Reading a minibinder interface on a DUF2017 family protein

A tyrosine stands out from a helix near the end of this target, a DUF2017 family protein from Actinomycetota, offering its broad ring to a partner. The surrounding site includes a second helix and a loop rich in acidic residues. Facing it is a helical minibinder of 83 residues.

Target sequence: MFKSGIGGRISLKLDDAEKQVLSQIFEQMDDLLQVPNFDKNADPLARMLNMDGSTQISEDPALARLFPDGYSEDEHASADFRRFTEQDLRQAKMDALNDVRLMLMDISGKSAVTPVQAQSWLKAINDVRLVLGTRLEIADEREIDFDVDEPGINLYNYLTYLQGTLLDALS

Starting binder: SEKEREKLKRQLRKFLKKAKKVYKNADEIPSLELVIWYLFLRGALGQLRKRLKKFPKDKEAVELAEDFEYYTNKFYEKVMEKS

Backbone model:
């Protein structure tokens, strides 16, 4: 979990269970952003992130939310211009994931979190939460009673708590 | 507020009941799901303990949080045994 320290410094401490799941989920998120031929059947966490099997933005509600049309800010822009803006956003998301994944490889005990790393963590956690939330909402809309024992909901709630500690440490 | 304190205690009771139930059935839970249960319970405990700091004299709330932490720690032990 994240904590604030002296002078507005931020620290992160994760146990081995947290490191294992976070490393895997961010790896699967990176694969999702890199597009087709993702083998979701080999990894249960990959199945949580990509339940509909689509990797095209227009066909995947989660990818559509990660890359909304309004991000380009010009609805009259050409399709080529929108694709260039999307590629910049995609690269920014992958850069944040890479920062977080590198930090997870090196983290030992209580580690300092730089302002750049803190922003990378916010972006990465938020993107995973957006994908999970989109997948779970589609499942919930098809059923009257939702089973709260679903692993995806538990993972979403953990990430919400983790993000909450980071937001508190930044405030 | 009194409403916030009672909501906190309701959530502590809900999480404690869930933690006991899941721990009782832990051997029947696949390893990845068990790890995710642990992460969820650990995260929830942290958030509830932060809110509990506003009500340090509510002995019932403190005891509920201590019991919840006990089961969360038992979960970690079970997760590490399966890893």
């Amino acid at each position: 979990m994240f904590k604030s320290g002296i002078g507005g410094r931020i620290s992160l401490k994760l146990d081995d269970a947290e490191k294992q799941v976070l490393s895997q989920i961010f790896e699967q998120m990176d694969d999702l952003l890199q597009v087709p031929n993702f083998d979701k059947n080999a990894d249960p966490l990959a199945r949580m992130l990509n339940m509909d099997g689509s990797t095209q933005i227009s066909e995947d509600p989660a990818l559509a939310r990660l890359f909304p049309d309004g991000y380009s800010e010009d609805e009259h822009a050409s399709a080529d211009f929108r694709r260039f803006t999307e590629q910049d956003l995609r690269q920014a998301k992958m850069d944040a994931l890479n920062d977080v994944r590198l930090m997870l490889m090196d983290i030992s005990g209580k580690s300092a979190v730089t302002p750049v790393q803190a922003q990378s963590w916010l972006k990465a956690i938020n993107d995973v939460r957006l994908v999970l939330g989109t997948r779970l909402e589609i499942a919930d809309e098809r059923e009257i009673d939702f089973d709260v024992d679903e692993p995806g909901i538990n993972l979403y709630n953990y990430l919400t708590y983790l993000q909450g500690t980071l937001l508190d440490a930044l405030s | 507020s009194e409403k916030e304190r009672e909501k906190l205690k309701r959530q502590l009771r809900k999480f404690l009941k869930k933690a006991k139930k899941v721990y009782k059935n832990a051997d029947e839970i696949p390893s990845l799901e068990l790890v995710i249960w642990y992460l969820f319970l650990r995260g929830a405990l942290g958030q509830l303990r932060k809110r509990l700091k506003k009500f340090p004299k509510d002995k019932e709330a403190v005891e509920l949080a201590e019991d919840f932490e006990y089961y969360t720690n038992k979960f970690y032990e079970k997760v590490m045994e399966k890893s």

Nothing here is measured: both the structures and the effects on binding are computational predictions.

At the start, the binder's second helix supplies most of the interface. Its F40, A44 and Q47 gather around that tyrosine, the target's Y161, while its I36 and L39 rest on neighboring helical surfaces. From the first helix, K18 pairs with the target's D149, and from the third, Y76 lies against the target's D15. Each design makes one edit to the working design, meaning the best so far, and is compared with it.

The binder with G43E is predicted to underperform the starting design by a wide margin. This glycine in the second helix only grazes the target's M1 and Y161, and with glutamate there the binder cannot be placed reliably. Having no side chain, glycine lets a helix approach a surface closely, so a long, charged replacement probably lacks room.

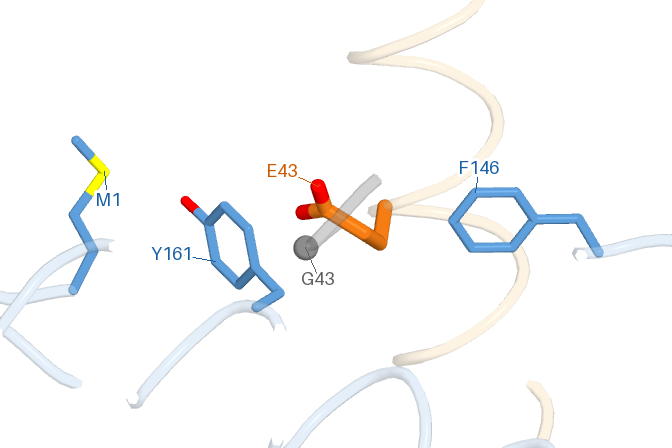
G43E beside the target's M1, F146 and Y161, with the old side chain in gray, the new one in orange and target residues in blue. The close-ups each come from a single predicted structure, whose polar contacts are dashed; the text counts only contacts that most of the models share.

The Y76D variant is expected to leave the binder far less able to bind the target. The tyrosine rests against the target's D15, whereas the aspartate version yields no trustworthy arrangement of the complex. A likely reason is that it removes a broad packing surface and brings a negative charge to an already acidic spot.

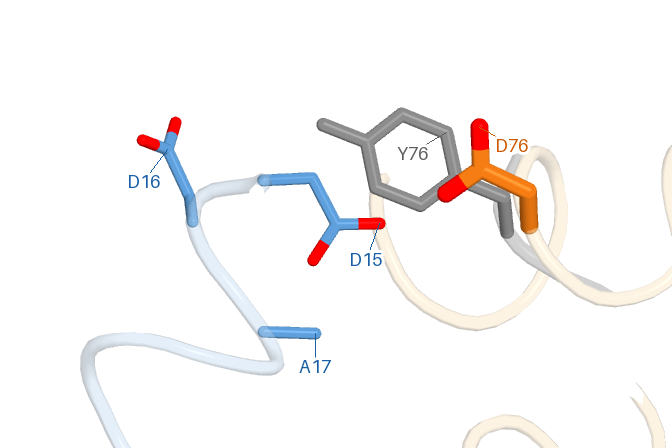
Y76D near the target's D15, D16 and A17.

The short version for V35A: better predicted binding. Valine on the second helix sits against the target's V21, which alanine hardly reaches. Elsewhere, binder K7 gains a salt bridge with target E143, and binder M80 settles against target D16. The smaller side chain may let the whole binder seat more comfortably, and alanine also suits a helix better than valine does. V35A enters the working design.

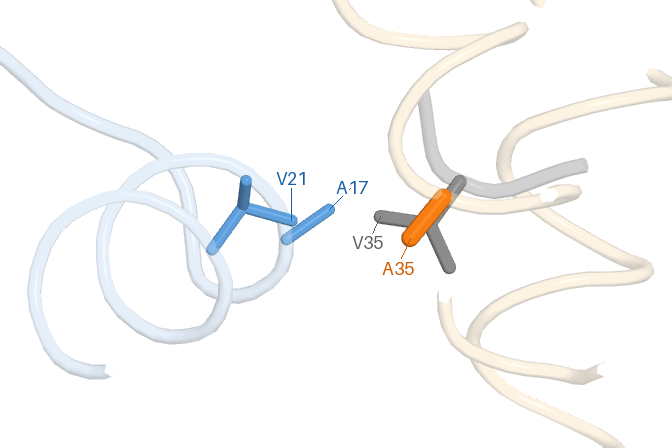
V35A with the target's A17 and V21.

The computed affinity of the Q11I variant, set against the working design, comes out behind. Glutamine on the first helix brushes E143 and I144 in the target's loop, while isoleucine holds no lasting contact. Such faint contacts explain little, though a flexible polar side chain may suit this acidic edge better than a branched, oily one.

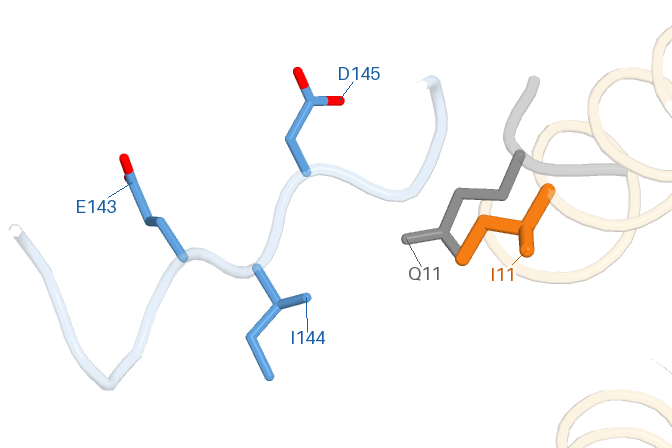
Q11I alongside the target's E143, I144 and D145.

Following M80N, the modelled complex is much less stable. Methionine on the third helix lies across the target's D16 and A17, and the shorter, polar asparagine keeps hold of neither. Binder Y76 also loses target A17, and binder F40 loses target Y161, although binder K18 gains contacts with the loop. Methionine's nonpolar reach seems to support packing well beyond its own position.

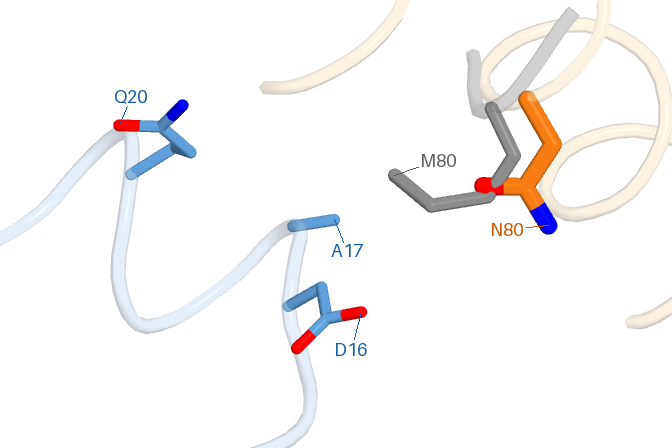
M80N next to the target's D16, A17 and Q20.

The Y76W variant binds the target far worse, according to the prediction. In the working design this tyrosine touches the target's D15 and A17, but with tryptophan no dependable binding position emerges. Since aspartate also fares badly, the site appears to need something close to tyrosine's size and shape, which a larger aromatic ring does not supply.

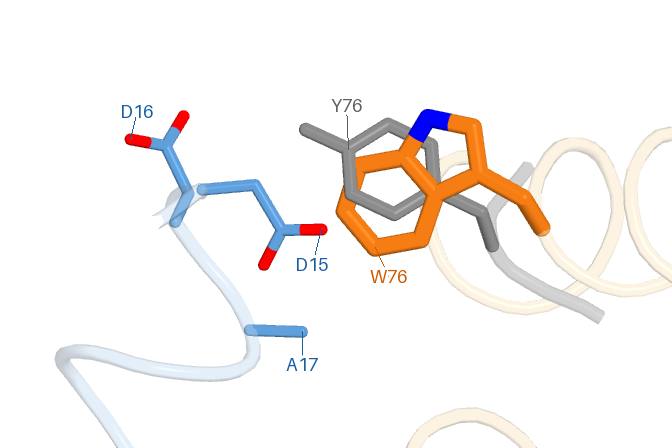
Y76W with the target's D15, D16 and A17.

The binder with K18R is predicted to fall far short of the working design. Lysine on the first helix forms a salt bridge with the target's D149. Arginine instead lies against that residue and hydrogen bonds to the target backbone at F146, D147 and V148. Meanwhile, the salt bridges from binder K7 to target E143 and binder K50 to target D168 disappear. Arginine's local gains may come at the expense of the wider fit.

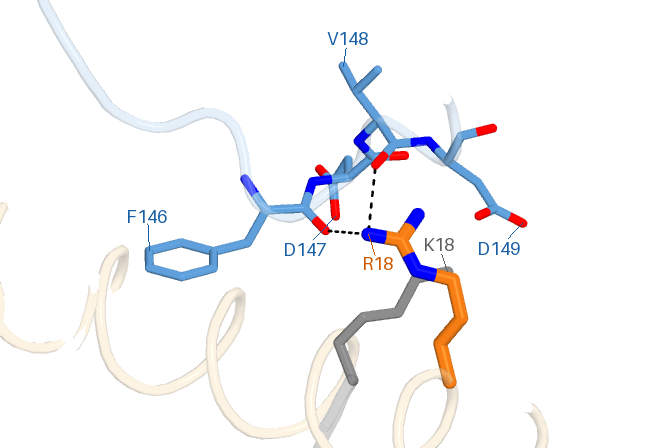
K18R beside the target's F146, D147, V148 and D149.

The G43Y variant is expected to leave the binder much less able to bind. Where glycine skims the target's M1 and Y161, tyrosine leaves the binder's placement uncertain. An acidic and an aromatic replacement now give the same result, which points to bulk as the shared problem.

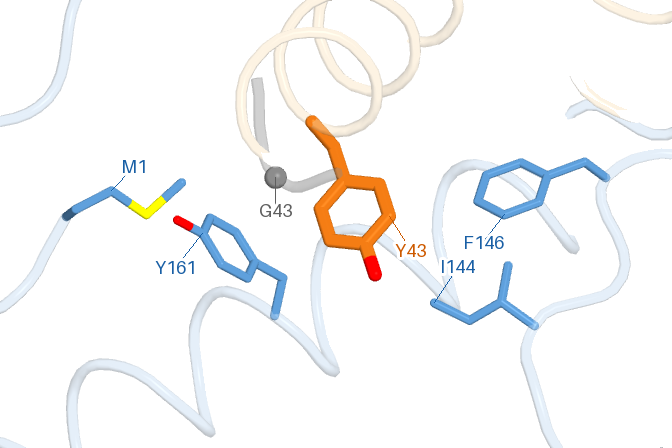
G43Y among the target's M1, I144, F146 and Y161.

For F15G, the prediction in brief is better binding. Phenylalanine on the first helix leans on the target's I144, while glycine makes only glancing contact with its F146. Around the vacancy, however, binder Q11 gains a hydrogen bond to the backbone of target I144, and binder A44 now meets both I144 and F146. Removing the ring plausibly gives the target's loop room to nestle against the binder, outweighing glycine's usual cost to a helix. F15G joins V35A in the working design.

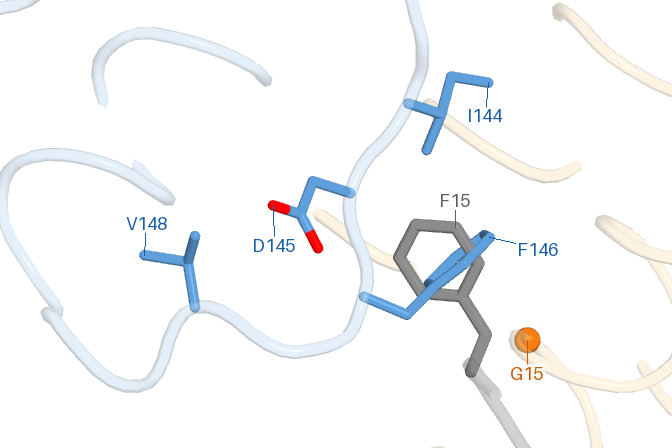
F15G with the target's I144, D145, F146 and V148.

Set against this new working design, the computed affinity of the G15R variant comes out far behind. In place of glycine's light touch on the target's F146, arginine makes a salt bridge with its E150 and a hydrogen bond to its N154. But the binder shifts, and its K7 and Q11 lose their holds on target E143 and I144. As with phenylalanine, a large side chain here seems to take space that the loop could use.

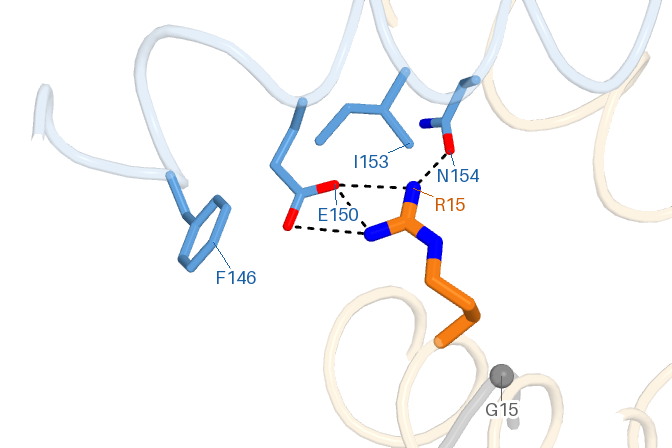
G15R near the target's F146, E150, I153 and N154.

Following Q11E, the modelled complex is about equally stable. Glutamine's hydrogen bond to the backbone of target I144 gives way to a glutamate lying against the like-charged target E143, and binder K7 loses its salt bridge to that residue. Binder W37 gains contact with target V148, but the contacts do not fully explain why the cost is so small. The working design keeps Q11.

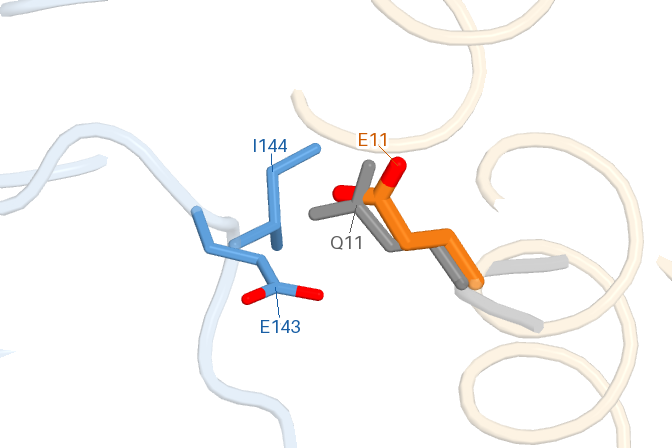
Q11E beside the target's E143 and I144.

The binder with I36L roughly matches the working design in predicted binding. Isoleucine on the second helix covers the target's P151, N154 and L155. Leucine retains P151 and L155, while the binder's neighboring W37 picks up N154. This patch apparently accepts either shape of a medium hydrophobic side chain, and I36 stays.

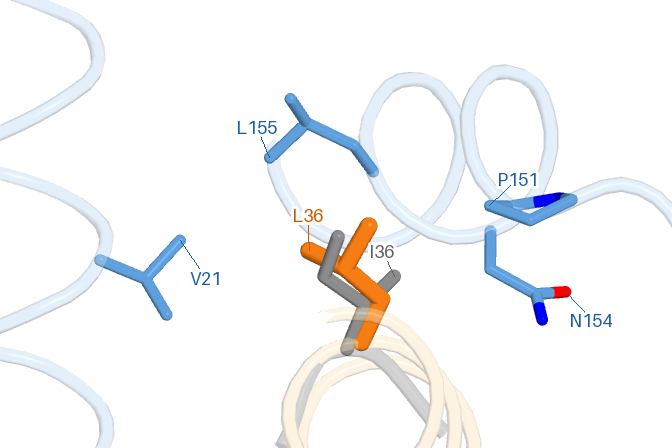
I36L with the target's V21, P151, N154 and L155.

The L41M variant is expected to leave the binder about as able to bind as before. Leucine on the second helix touches the target's F146, whereas methionine finds no consistent partner. Elsewhere, binder K18 regains a salt bridge with target D149, and binder E33 no longer sits close to that like charge. These changes may offset the lost packing. The edit is not carried forward.

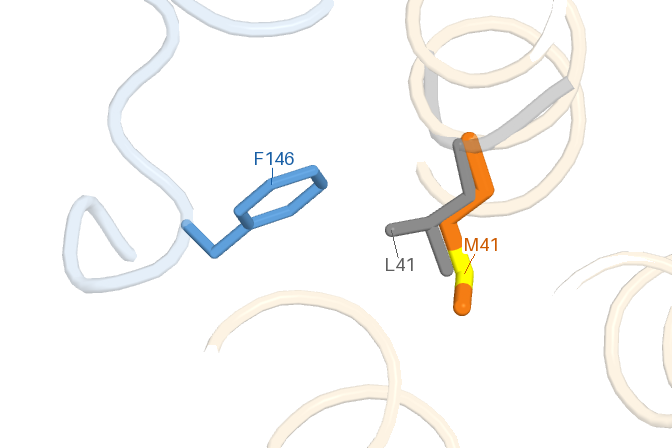
L41M and the target's F146.

The short version for W37Y: little or no change in predicted binding. Tryptophan on the second helix rests against the target's D149, while the smaller tyrosine just reaches its N154. Binder K14 and K18 gain salt bridges with target D147 and D149, respectively, and binder L41 loses target F146. Better charge pairing may balance poorer packing, and W37 remains.

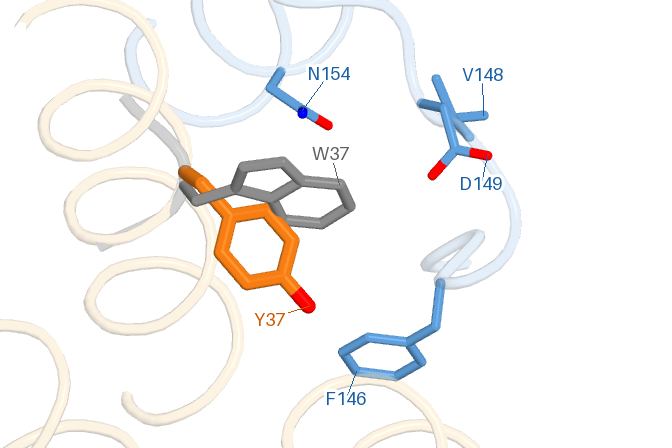
W37Y near the target's F146, V148, D149 and N154.

The computed affinity of the L39Y variant trails far behind the working design. Leucine on the second helix fits among the target's A17, E18, V21 and Y158. Tyrosine loses V21 and hydrogen bonds to the target's D15 and the backbone of its E18, while binder Y38 loses its own hydrogen bond and packing with D15. The larger ring seems to outgrow leucine's niche and take over its neighbor's partner.

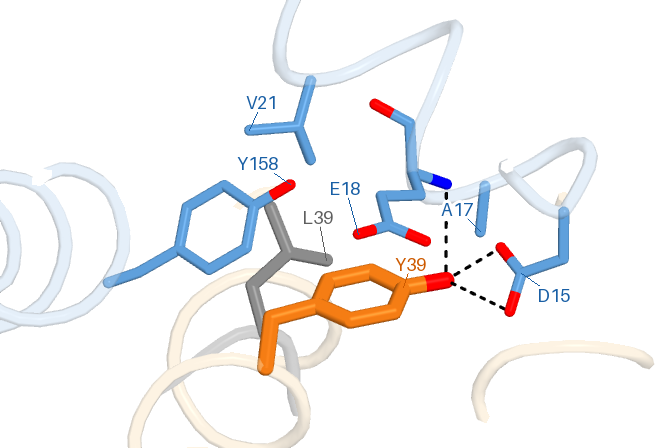
L39Y among the target's D15, A17, E18, V21 and Y158.

The L39I variant is predicted to bind the target worse. Isoleucine reaches the same target residues as leucine, yet binder Y38 no longer lies against target D15, and binder Q11 loses its hydrogen bond to the loop. Isoleucine branches closer to the backbone, which may alter how the helix sits. Shape appears to matter more here than at position 36, where the two residues are about interchangeable.

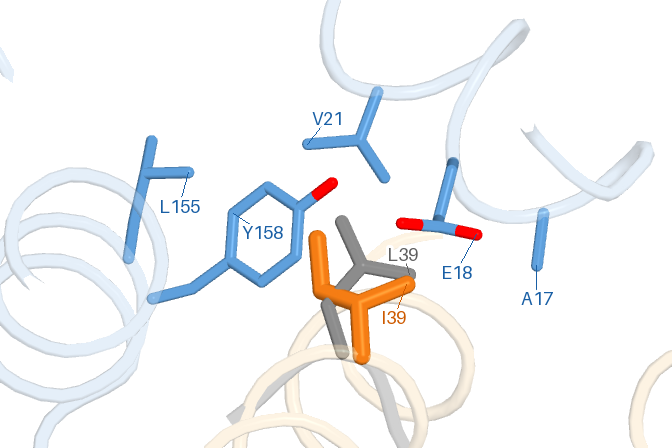
L39I with the target's A17, E18, V21, L155 and Y158.

Following Q47E, the modelled complex is about as stable as before. Both side chains extend from the second helix to lie against the target's Y161. They are nearly the same size, so this contact probably depends more on shape than on charge. The working design keeps Q47.

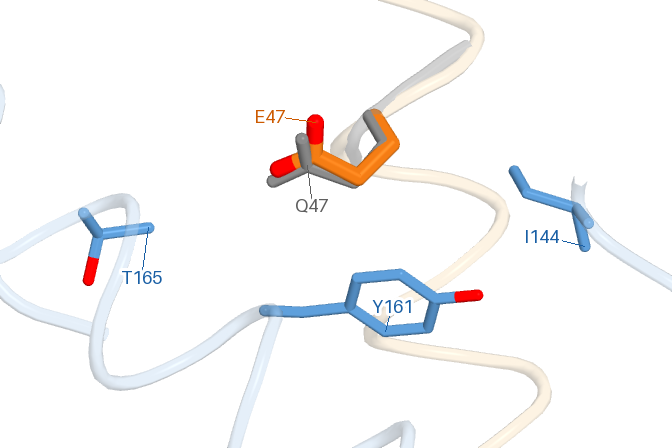
Q47E beside the target's I144, Y161 and T165.

The best design overall carries V35A and F15G. It is predicted to bind far better than the start, and its interface is modelled with confidence.

Final binder: SEKEREKLKRQLRKGLKKAKKVYKNADEIPSLELAIWYLFLRGALGQLRKRLKKFPKDKEAVELAEDFEYYTNKFYEKVMEKS

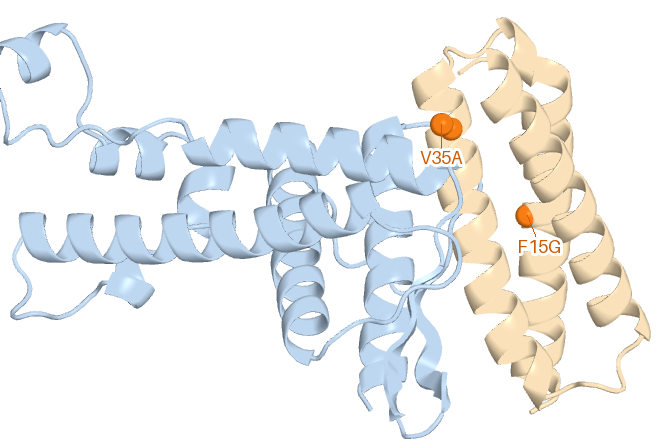
The whole final complex, with the target in pale blue, the binder in pale orange and the positions changed by V35A and F15G as orange spheres.

The predictions favor a binder whose second helix lays hydrophobic side chains across the target's helices and loop. Binder F40 spans the two, reaching from the target's Y161 to its I144 and F146, which binder A44 and L48 also meet. Position 39 favors leucine over isoleucine or tyrosine, while position 36 accepts leucine or isoleucine. On the third helix, tyrosine at 76 and methionine at 80 are the preferred cover for the target's D15 to A17.

Around that core, the modelled interface answers the target's acids with basic residues: binder K7 pairs with target E143, R42 with D15 and E18, and K50 with D168. Binder Y38 adds a hydrogen bond to target D15. Position 11 does better with glutamine or glutamate than with isoleucine, and positions 37, 41 and 47 tolerate the similar residues tried.

The predictions also favor leaving room, with glycine at binder positions 15 and 43 and alanine at 35. They argue against adding bulk at 15, 39, 43 or 76, putting short polar residues at 76 or 80, and replacing the lysine at 18 with arginine. On this target, a new hydrogen bond or salt bridge appears to be a poor trade when it disturbs the fit of the rest of the binder.